# Antibody Fv mutations against ATP synthase subunit delta

The target is the chloroplastic ATP synthase subunit delta of Cyanidium caldarium.

Target sequence (residues cited without a prefix): MILLLTNSKIIYPYSEALFSIAKDQEKFEVIKNDMELFVTFTKNLNGFKKFLETPLINKNKKIKVVKDVFSKILNSTTLNFISILINKNRIMFVSNISEKYNQLVLKDKSVKLVKIACARQLSEKQAQALSEVLKHKFKCLSVKLIFNIEPELIAGFKIFIESQVIDVSLQGELKEFEWYLTK

Starting Fv (heavy chain H: and light chain L:, each numbered sequentially): VH: EVQLVESGGGVVQPGGSLRLSCVASGFSSSYGGINWVRQAPGKGLEWVAFVSSYSDLIYYAESVRGRFTISRDDSKNTVFLQMDSLRPEDTAIYYCAKMEFSLNGHGISYYPTHWGQGTLVTVSS VL: QSALTQPASVSGSPGQSITISCTGTSSDIGDSYSVSWYRQHPGEAPKAIIFDGSKRPSGISNRFSGSKFGNTASLTISGLQAEDEADYYCAATEFFDETLFGGGTKVTVL

Folding the sequences together gives this model.
């Protein structure tokens, strides 16, 4: 019960903010590695952990020390976020925030639903190859393909991901798809 | 370009229900946190509800708590506002707005940056 | 309910500068809140003109500037033009959920 309230009032809000900022900056992995590095320092250096968590030391002094140690090691976004955690007396939750951040990144990389409009039905080999290309292109864990046959597409196909459309012709614009489909 | 389009407004009697939709486009992936903000005719802006990415956080204004339900379908880039037990004071233009977070020197701020054009809800007998 | 206080109206002549105040009802607002400003022309959706106290979104004229001191934020419009005639709202956001809006200020260009 107490941990669930801490999740909803502290861990999830801070993690959501870091996730949103990292997404806007396209820095999911940099920030993930930075947060994990910082957390490792707090776990391996008990004196450093105690220094960060004590209410007896001025917040500005803690922030200065962290910036002095980590300014050349951590991305500035990560460093600023950690400084805010210190300023708001939330630094003791940094490990839990890092874990929740990682979970949000994994959810964002989850299964992509991809709609494909084709002139003709693709073979199983072609569909599997297209799925693998799409997984690499969008860096997702898996792809679910939904096919609609549209005979008015004389050749080629259209790919629908969320609200975006990728139109592939037989011309050279998407050679990586063509090598799977024109063999 | 980021675009938000609201729909589902209309005329309804007191005690009735409506479901609003907010469709987001122009994002490269998920569209993040979304607010609903309403504006009664000739009045100011009033925050209504918020939903975070993947619905981990959901908040309501006290005036609508228990009557309105916010939800989202991230596979369709759509946020919904289910409005039940509607009252005349719920009459307003309803906007959806994308929230952005930023780090300032003292904390984390967030604010609505991209607004839809709104959808009118009229509750009258 | 706590609300941000704005003057109901402010007027100025073309070319002049005007300032719109936005005052919180709590001393904590000055340090913890992020203040933003929105312009709304009649029949249109609100448009962000200042965020994070003083930052302008892309495409917003540098005639608009924001500042904050204590519990009061200010929007200054310099070089007042006819198109600046609109309703202006301040907003303060506590980090997680609720956005508090001011009551709005009608700017009139004389």
């Amino acid at each position: 019960m107490i941990l669930l309230l801490t999740n909803s009032k502290i861990i999830y809000p801070y993690s959501e903010a870091l996730f949103s900022i990292a997404k806007d900056q396209e820095k999911f992995e940099v920030i993930k590695n930075d947060m994990e590095l910082f957390v490792t320092f707090t776990k391996n250096l008990n004196g450093f952990k105690k220094f960060l968590e004590t209410p007896l030391i001025n917040k500005n002094k803690k922030i200065k020390v962290v910036k002095d140690v980590f300014s050349k090691i951590l991305n500035s976004t990560t460093l600023n976020f950690i400084s805010i955690l210190i300023n708001k007396n939330r630094i003791m939750f940094v490990s839990n925030i890092s874990e929740k951040y990682n979970q949000l990144v994994l959810k964002d990389k989850s299964v992509k639903l991809v709609k494909i409009a084709c002139a003709r039905q693709l073979s199983e080999k072609q569909a599997q190859a297209l799925s693998e290309v799409l997984k690499h292109k969008f860096k997702c864990l898996s792809v679910k393909l939904i096919f609609n046959i549209e005979p008015e597409l004389i050749a080629g196909f259209k790919i629908f991901i969320e609200s975006q459309v990728i139109d592939v012709s037989l011309q050279g614009e998407l050679k990586e798809f063509e090598w799977y489909l024109t063999k | 370009e980021v675009q938000l389009v609201e729909s589902g407004g209309g005329v309804v009697q007191p005690g009735g229900s409506l479901r609003l939709s907010c469709v987001a486009s122009g994002f490269s992936s998920s569209y993040g946190g979304i607010n609903w903000v309403r504006q009664a005719p000739g009045k100011g802006l009033e925050w209504v509800a918020f939903v975070s990415s993947y619905s981990d956080l959901i908040y309501y204004a006290e005036s609508v708590r228990g009557r309105f339900t916010i939800s989202r379908d991230d596979s369709k880039n759509t946020v919904f506002l289910q409005m039940d037990s509607l009252r005349p004071e719920d009459t307003a233009i309803y906007y959806c707005a994308k929230m952005e977070f930023s780090l300032n020197g003292h904390g984390i701020s967030y604010y609505p940056t991209h607004w839809g054009q709104g959808t009118l809800v009229t509750v009258s007998s | 309910q706590s609300a941000l206080t704005q003057p109901a109206s402010v007027s100025g002549s073309p070319g002049q500068s005007i300032t719109i105040s936005c005052t919180g009802t709590s001393s904590d607002i000055g340090d913890s809140y992020s203040v933003s400003w929105y312009r709304q022309h009649p029949g249109e959706a609100p448009k962000a003109i200042i965020f994070d106290g003083s930052k302008r979104p892309s495409g917003i004229s540098n005639r608009f500037s924001g500042s904050k001191f204590g519990n009061t934020a200010s929007l200054t419009i310099s070089g007042l033009q006819a198109e600046d005639e609109a309703d202006y709202y301040c907003a303060a956001t506590e980090f997680f959920d609720e956005t508090l809006f001011g009551g709005g200020t009608k700017v009139t260009v004389l």

All structures and binding effects here are computed, not measured, and may be mistaken.

## Round 1

H:p.Ser53Lys/H:p.Tyr59Met underperforms the starting template in silico. In CDR-H2, H:Ser53 hydrogen-bonds to target Glu16 through both backbone and side chain. Lysine gives up these bonds and brings a positive charge near Lys23, a likely penalty. H:Met59 loses the tyrosine's faint contact with Ser8 and Pro13. The pose shifts, and L:Glu94 gains a salt bridge to Lys88.

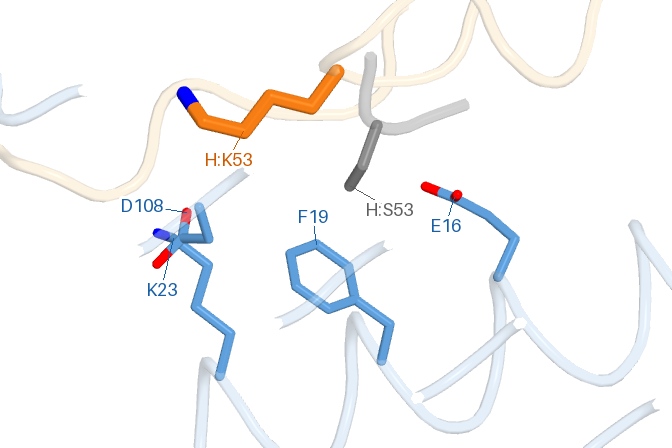
H:p.Ser53Lys near target Glu16, Phe19, Lys23 and Asp108, with the old side chain gray, the new one orange and target residues blue. The close-ups each come from a single predicted structure, whose polar contacts are dashed; the discussion ignores those that don't recur across predictions.

## Round 2

H:p.Ile108Trp/L:p.Phe95Tyr underperforms by a wide margin in silico. In the template, H:Ile108 of CDR-H3 rests against Tyr14, Ala17 and Ile84, while L:Phe95 of CDR-L3 covers Pro13, Tyr14 and Ala17. The mutant cannot be placed reliably. Enlarging both residues may overcrowd their shared patch.

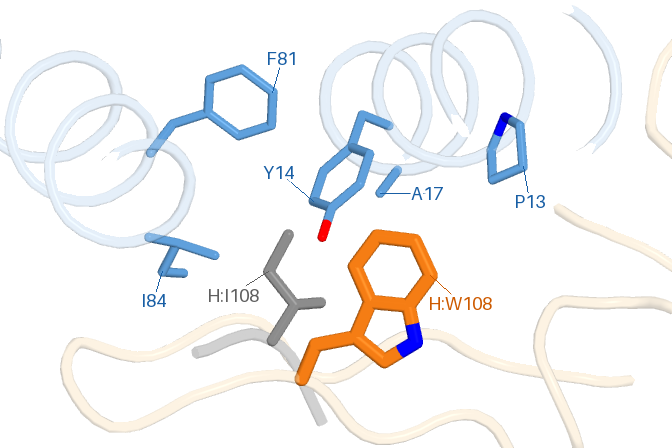
H:p.Ile108Trp with target Pro13, Tyr14, Ala17, Phe81 and Ile84.

## Round 3

With H:p.Ser30Thr/H:p.Ser102Gln, the design underperforms in silico. H:Ser30 in CDR-H1 hydrogen-bonds to Lys23, but threonine holds no stable contact despite keeping a hydroxyl. H:Gln102 loses the serine's marginal contact with Ile21. The binder repositions, gaining a salt bridge from L:Asp97 to Lys9 while H:Ser52 leaves Glu16 and H:Leu103 leaves Asn80.

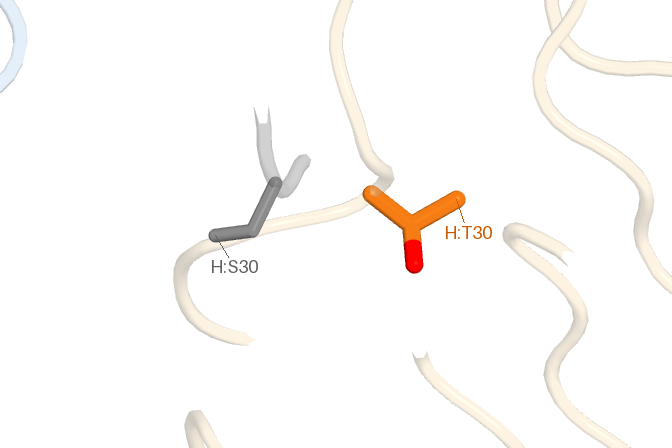
H:p.Ser30Thr, with the old binder overlaid on the new pose and no target residue near enough to draw.

## Round 4

H:p.Tyr59Phe/L:p.Phe96Leu underperforms the template in silico. Without its hydroxyl, H:Phe59 still grazes Ser8 but no longer Pro13. In CDR-L3, L:Leu96 keeps the Pro13 contact and adds Glu16. These changes do not clearly explain the decline, although an aromatic ring may suit the proline surface better.

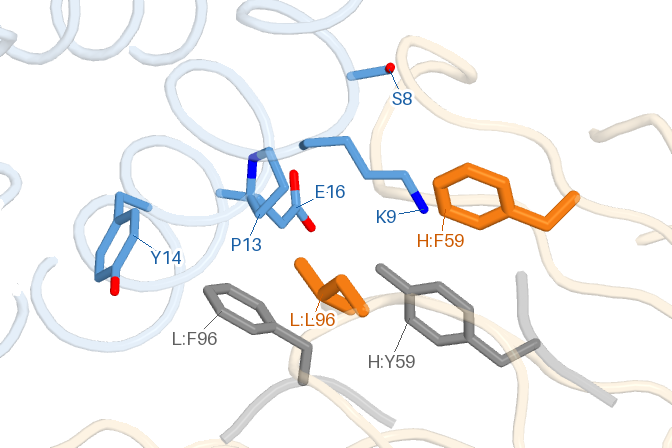
L:p.Phe96Leu and H:p.Tyr59Phe with target Ser8, Lys9, Pro13, Tyr14 and Glu16.

## Round 5

H:p.Tyr54Phe/L:p.Gly53Val outperforms the template in silico and replaces it. H:Tyr54 in CDR-H2 lies against Lys107 and Asp108, hydrogen-bonding to the latter. Phenylalanine gives up the bond, keeps both neighbors and also reaches Phe19 and Leu104, suggesting that this site welcomes a nonpolar ring. CDR-L2 position L:53 has no lasting target contact before or after, though an indirect contribution remains possible.

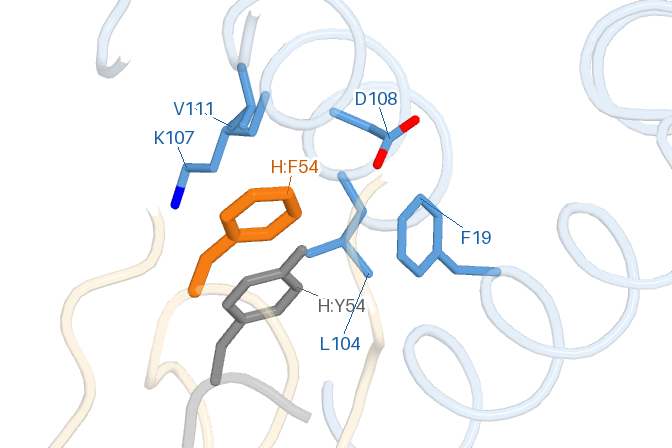
H:p.Tyr54Phe with target Phe19, Leu104, Lys107, Asp108 and Val111.

## Round 6

H:p.Ser30Asp/H:p.Leu103Ser heavily underperforms the new template in silico. H:Ser30 now bonds to Asp108 as well as Lys23, and H:Leu103 in CDR-H3 nestles among Ile21, Asn80, Phe81 and Ile84. No dependable pose emerges for the mutant. Aspartate could repel Asp108, and serine would leave a largely hydrophobic patch uncovered.

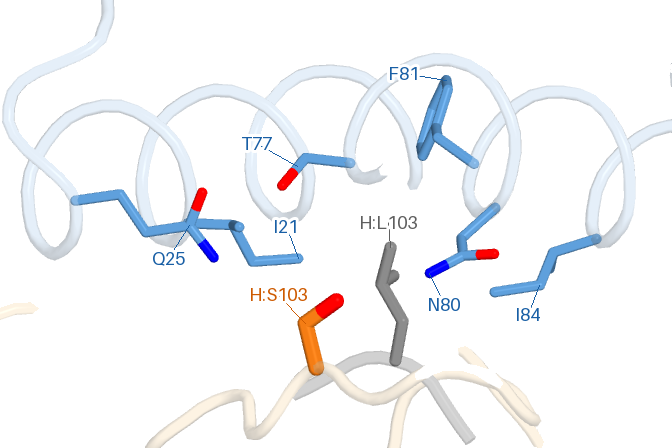
H:p.Leu103Ser with target Ile21, Gln25, Thr77, Asn80, Phe81 and Ile84.

## Round 7

In silico, H:p.Ser30Arg/H:p.Ser102Asp underperforms. Arginine replaces the hydrogen bonds of H:Ser30 with a positive charge beside Lys23, which is probably repulsive. H:Asp102 only brushes Ile21, as serine does. In the shifted pose, H:Tyr31 meets Phe19 and Lys23 and bonds to Asp108, while H:Ser52 loses Glu16.

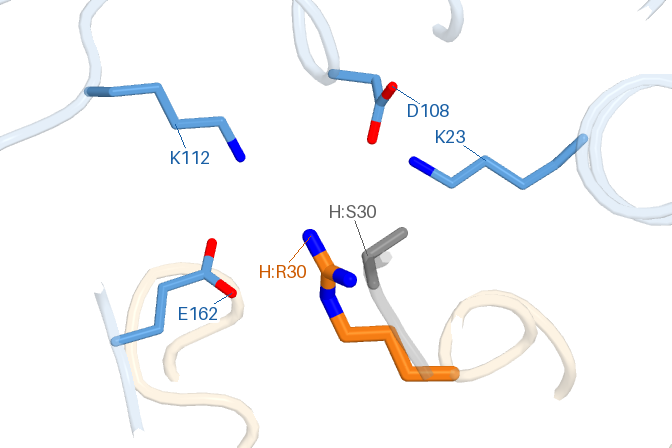
H:p.Ser30Arg near target Lys23, Asp108, Lys112 and Glu162, with the old binder overlaid on the new pose.

## Round 8

H:p.Leu57Ala/H:p.Gly107Arg underperforms sharply in silico. H:Leu57 in CDR-H2 covers Tyr12 and Pro13, whereas alanine scarcely reaches Tyr12, so lost hydrophobic contact is a plausible cause. H:Gly107 skims Ile84 and Lys88, and arginine skims only Ile84. Hydrogen bonds from H:Ser30 to Asp108 and from the H:His106 backbone to Asn87 also disappear.

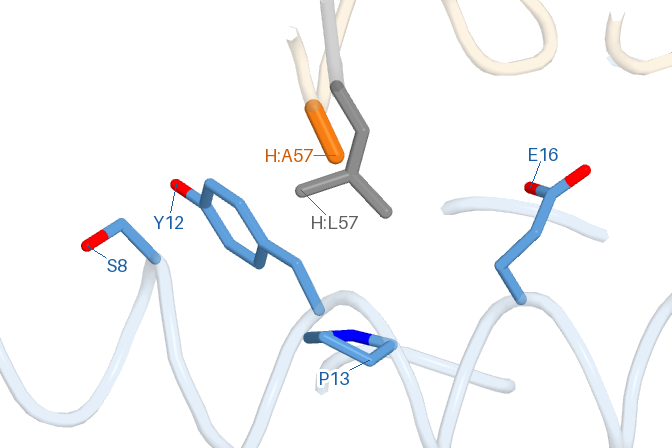
H:p.Leu57Ala with target Ser8, Tyr12, Pro13 and Glu16.

## Round 9

H:p.Ser52Lys/H:p.Ser53Asn greatly underperforms the template in silico. Both serines meet Glu16, H:Ser52 by close packing and H:Ser53 by hydrogen bonding. The mutant's placement is uncertain. Lysine could in principle pair with the glutamate, but this part of CDR-H2 may lack room for larger side chains.

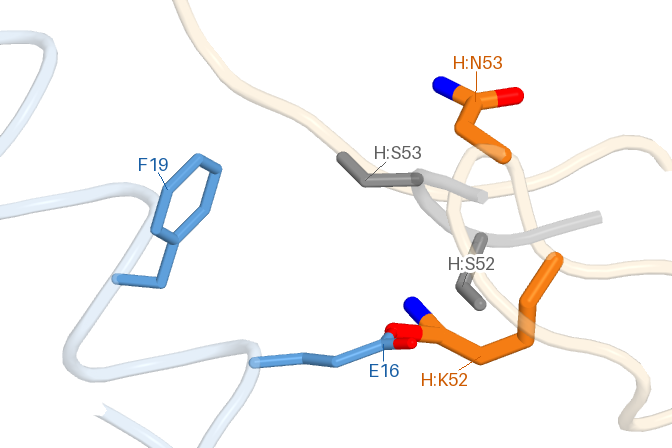
H:p.Ser52Lys and H:p.Ser53Asn with target Glu16 and Phe19.

## Round 10

The pair H:p.Ser52Pro/L:p.Phe95Ser underperforms in silico. Proline weakens the contact with Glu16 and may constrain the loop. L:Ser95 gives up the phenylalanine's contacts with Pro13, Tyr14 and Ala17. Elsewhere, H:Leu57 loses Pro13, H:Leu103 loses Asn80, and L:Asp97 forms a salt bridge with Lys9. Either mutation could be responsible.

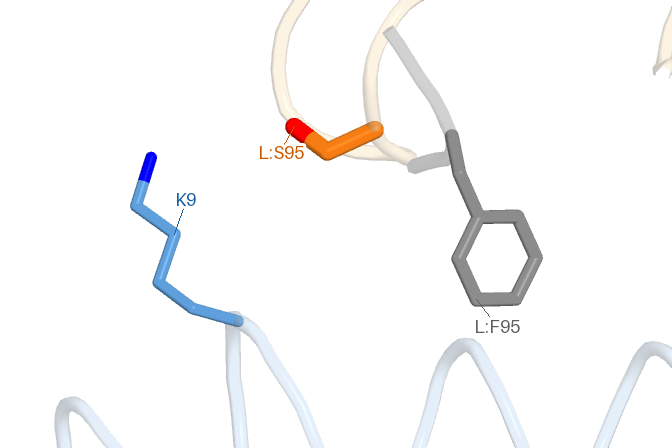
L:p.Phe95Ser near target Lys9, with the old binder overlaid on the new pose.

## Round 11

H:p.Ser28Ala/H:p.Ser29Leu underperforms the template in silico. In CDR-H1, H:Ala28 finds a new contact with target Leu113, while H:Leu29 loses the serine's light touch on Lys23. H:Tyr31 settles against Phe19 and Lys23, but H:Ser30 loses its backbone bond to Lys23 and its bond to Asp108. The added packing apparently fails to compensate.

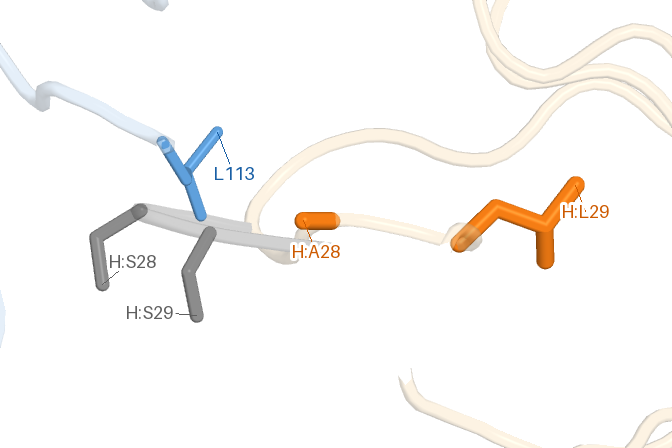
H:p.Ser29Leu and H:p.Ser28Ala near target Leu113, with the old binder overlaid on the new pose.

## Round 12

With H:p.Leu57Gly/H:p.Phe101Leu, the design underperforms severely in silico. Glycine removes the side chain covering Tyr12 and Pro13, and leucine replaces a CDR-H3 ring spanning Glu16, Ala17, Ser20 and Ile21. The prediction yields no trustworthy pose. The result echoes the H:Leu57 truncation in round 8, but the two mutations cannot be separated.

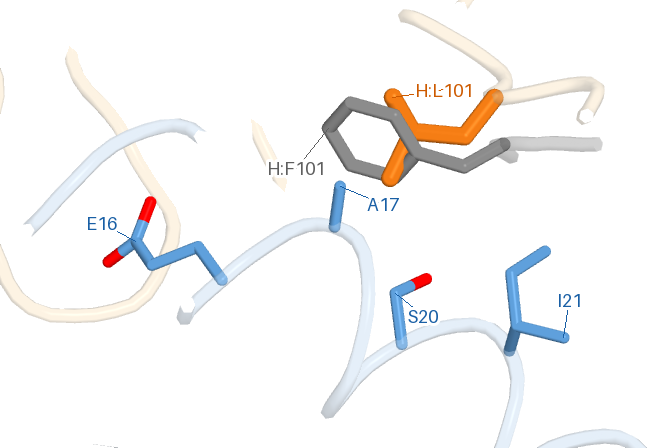
H:p.Phe101Leu with target Glu16, Ala17, Ser20 and Ile21.

## Round 13

In silico, H:p.Phe27Leu/H:p.Leu57Ala underperforms by a large margin. H:Leu27 in CDR-H1 reaches Lys115, where phenylalanine has no stable contact, but H:Ala57 lets go of Tyr12 and Pro13. The pose moves: L:Asp97 pairs with Lys9, H:Ser52 leaves Glu16, and H:Ser30 loses its Lys23 backbone bond and its Asp108 bond. Shortening H:Leu57 again accompanies a steep decline, suggesting that it anchors the loop.

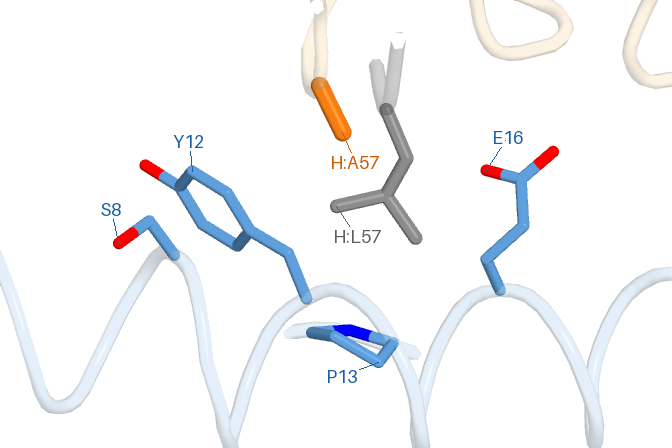
H:p.Leu57Ala with target Ser8, Tyr12, Pro13 and Glu16.

## Round 14

H:p.Phe101Val/L:p.Phe95Asn outperforms in silico and becomes the template. H:Val101 keeps Ala17, Ser20 and Ile21 but releases Glu16, and L:Asn95 makes none of the phenylalanine's contacts. Other residues step in, with H:Leu57 reaching Glu16 and L:Phe96 reaching Ala17. Meanwhile H:His106 loses its bond to Asn87, and H:Ile108 loses a contact with Phe81.

Removing both rings may let their neighbors settle against the target helix. Smaller residues at these positions also appear in the underperforming designs of rounds 10 and 12, so the benefit may depend on this combination.

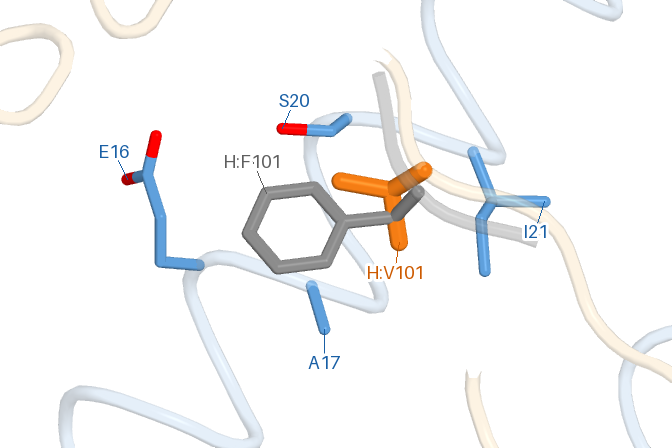
H:p.Phe101Val with target Glu16, Ala17, Ser20 and Ile21.

## Round 15

H:p.Asp56Glu/L:p.Phe96Trp performs about level with the template in silico and is not carried forward. In CDR-H2, the longer H:Glu56 keeps the Lys100 salt bridge, adds one to Lys107, and trades contact with Tyr12 for Leu104. L:Trp96 retains Pro13, Glu16 and Ala17 and hydrogen-bonds to the Pro13 backbone. The extra polar contacts bring no clear predicted gain.

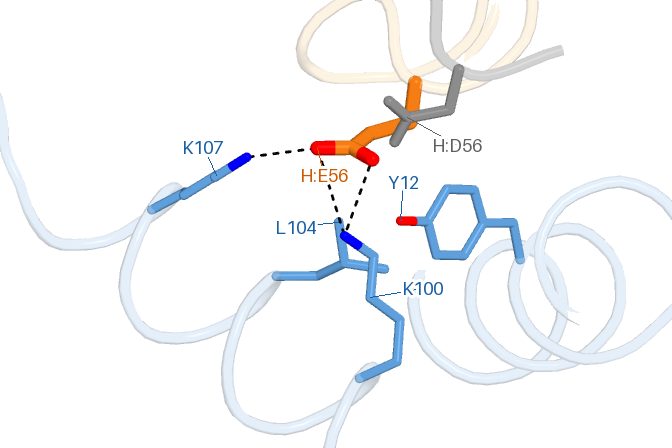
H:p.Asp56Glu with target Tyr12, Lys100, Leu104 and Lys107.

## The final design and what the target wants

The best design is the round 14 template, carrying H:p.Tyr54Phe/H:p.Phe101Val/L:p.Gly53Val/L:p.Phe95Asn. It far outperforms the starting Fv in silico, and its interface is predicted with confidence.

Final sequence: VH: EVQLVESGGGVVQPGGSLRLSCVASGFSSSYGGINWVRQAPGKGLEWVAFVSSFSDLIYYAESVRGRFTISRDDSKNTVFLQMDSLRPEDTAIYYCAKMEVSLNGHGISYYPTHWGQGTLVTVSS VL: QSALTQPASVSGSPGQSITISCTGTSSDIGDSYSVSWYRQHPGEAPKAIIFDVSKRPSGISNRFSGSKFGNTASLTISGLQAEDEADYYCAATENFDETLFGGGTKVTVL

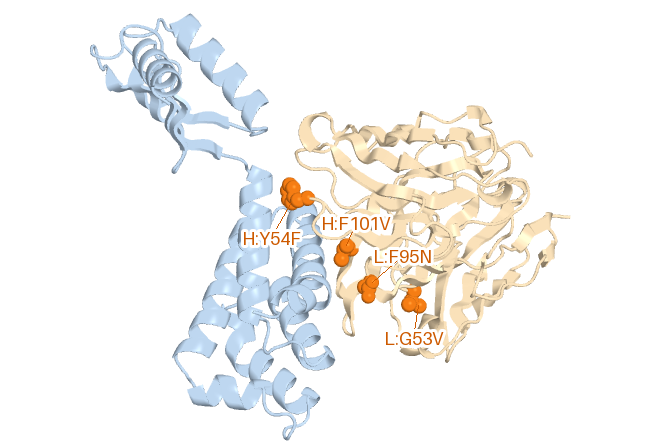
The final complex, with the target pale blue, the binder pale orange and side chains that differ from the start as orange spheres.

The predictions favor hydrophobic coverage of the target's helical face from Tyr12 to Ile21 and its neighbors. H:Leu57 covers Tyr12, Pro13 and Glu16, while an aromatic residue at L:96 covers Pro13, Glu16 and Ala17. H:Ile108 meets Tyr14, Ala17 and Ile84, and H:Leu103 meets Ile21, Thr77, Asn80 and Phe81. A compact valine at H:101, paired with L:Asn95, suits Ala17, Ser20 and Ile21. Phenylalanine at H:54 fits among Phe19, Leu104, Lys107 and Asp108.

At the polar sites, the models favor small serines: H:Ser52 and H:Ser53 at Glu16, H:Ser30 at Lys23, and H:Ser29 at Asp108. Either aspartate or glutamate at H:56 can pair with Lys100.

Because every round combines mutations, individual preferences remain inferences. The predictions argue against positive charge near Lys23, shortening H:Leu57, and replacing the serines at H:30, H:52 or H:53. More tentatively, they disfavor a small polar residue at H:103 or a bulky ring at H:108.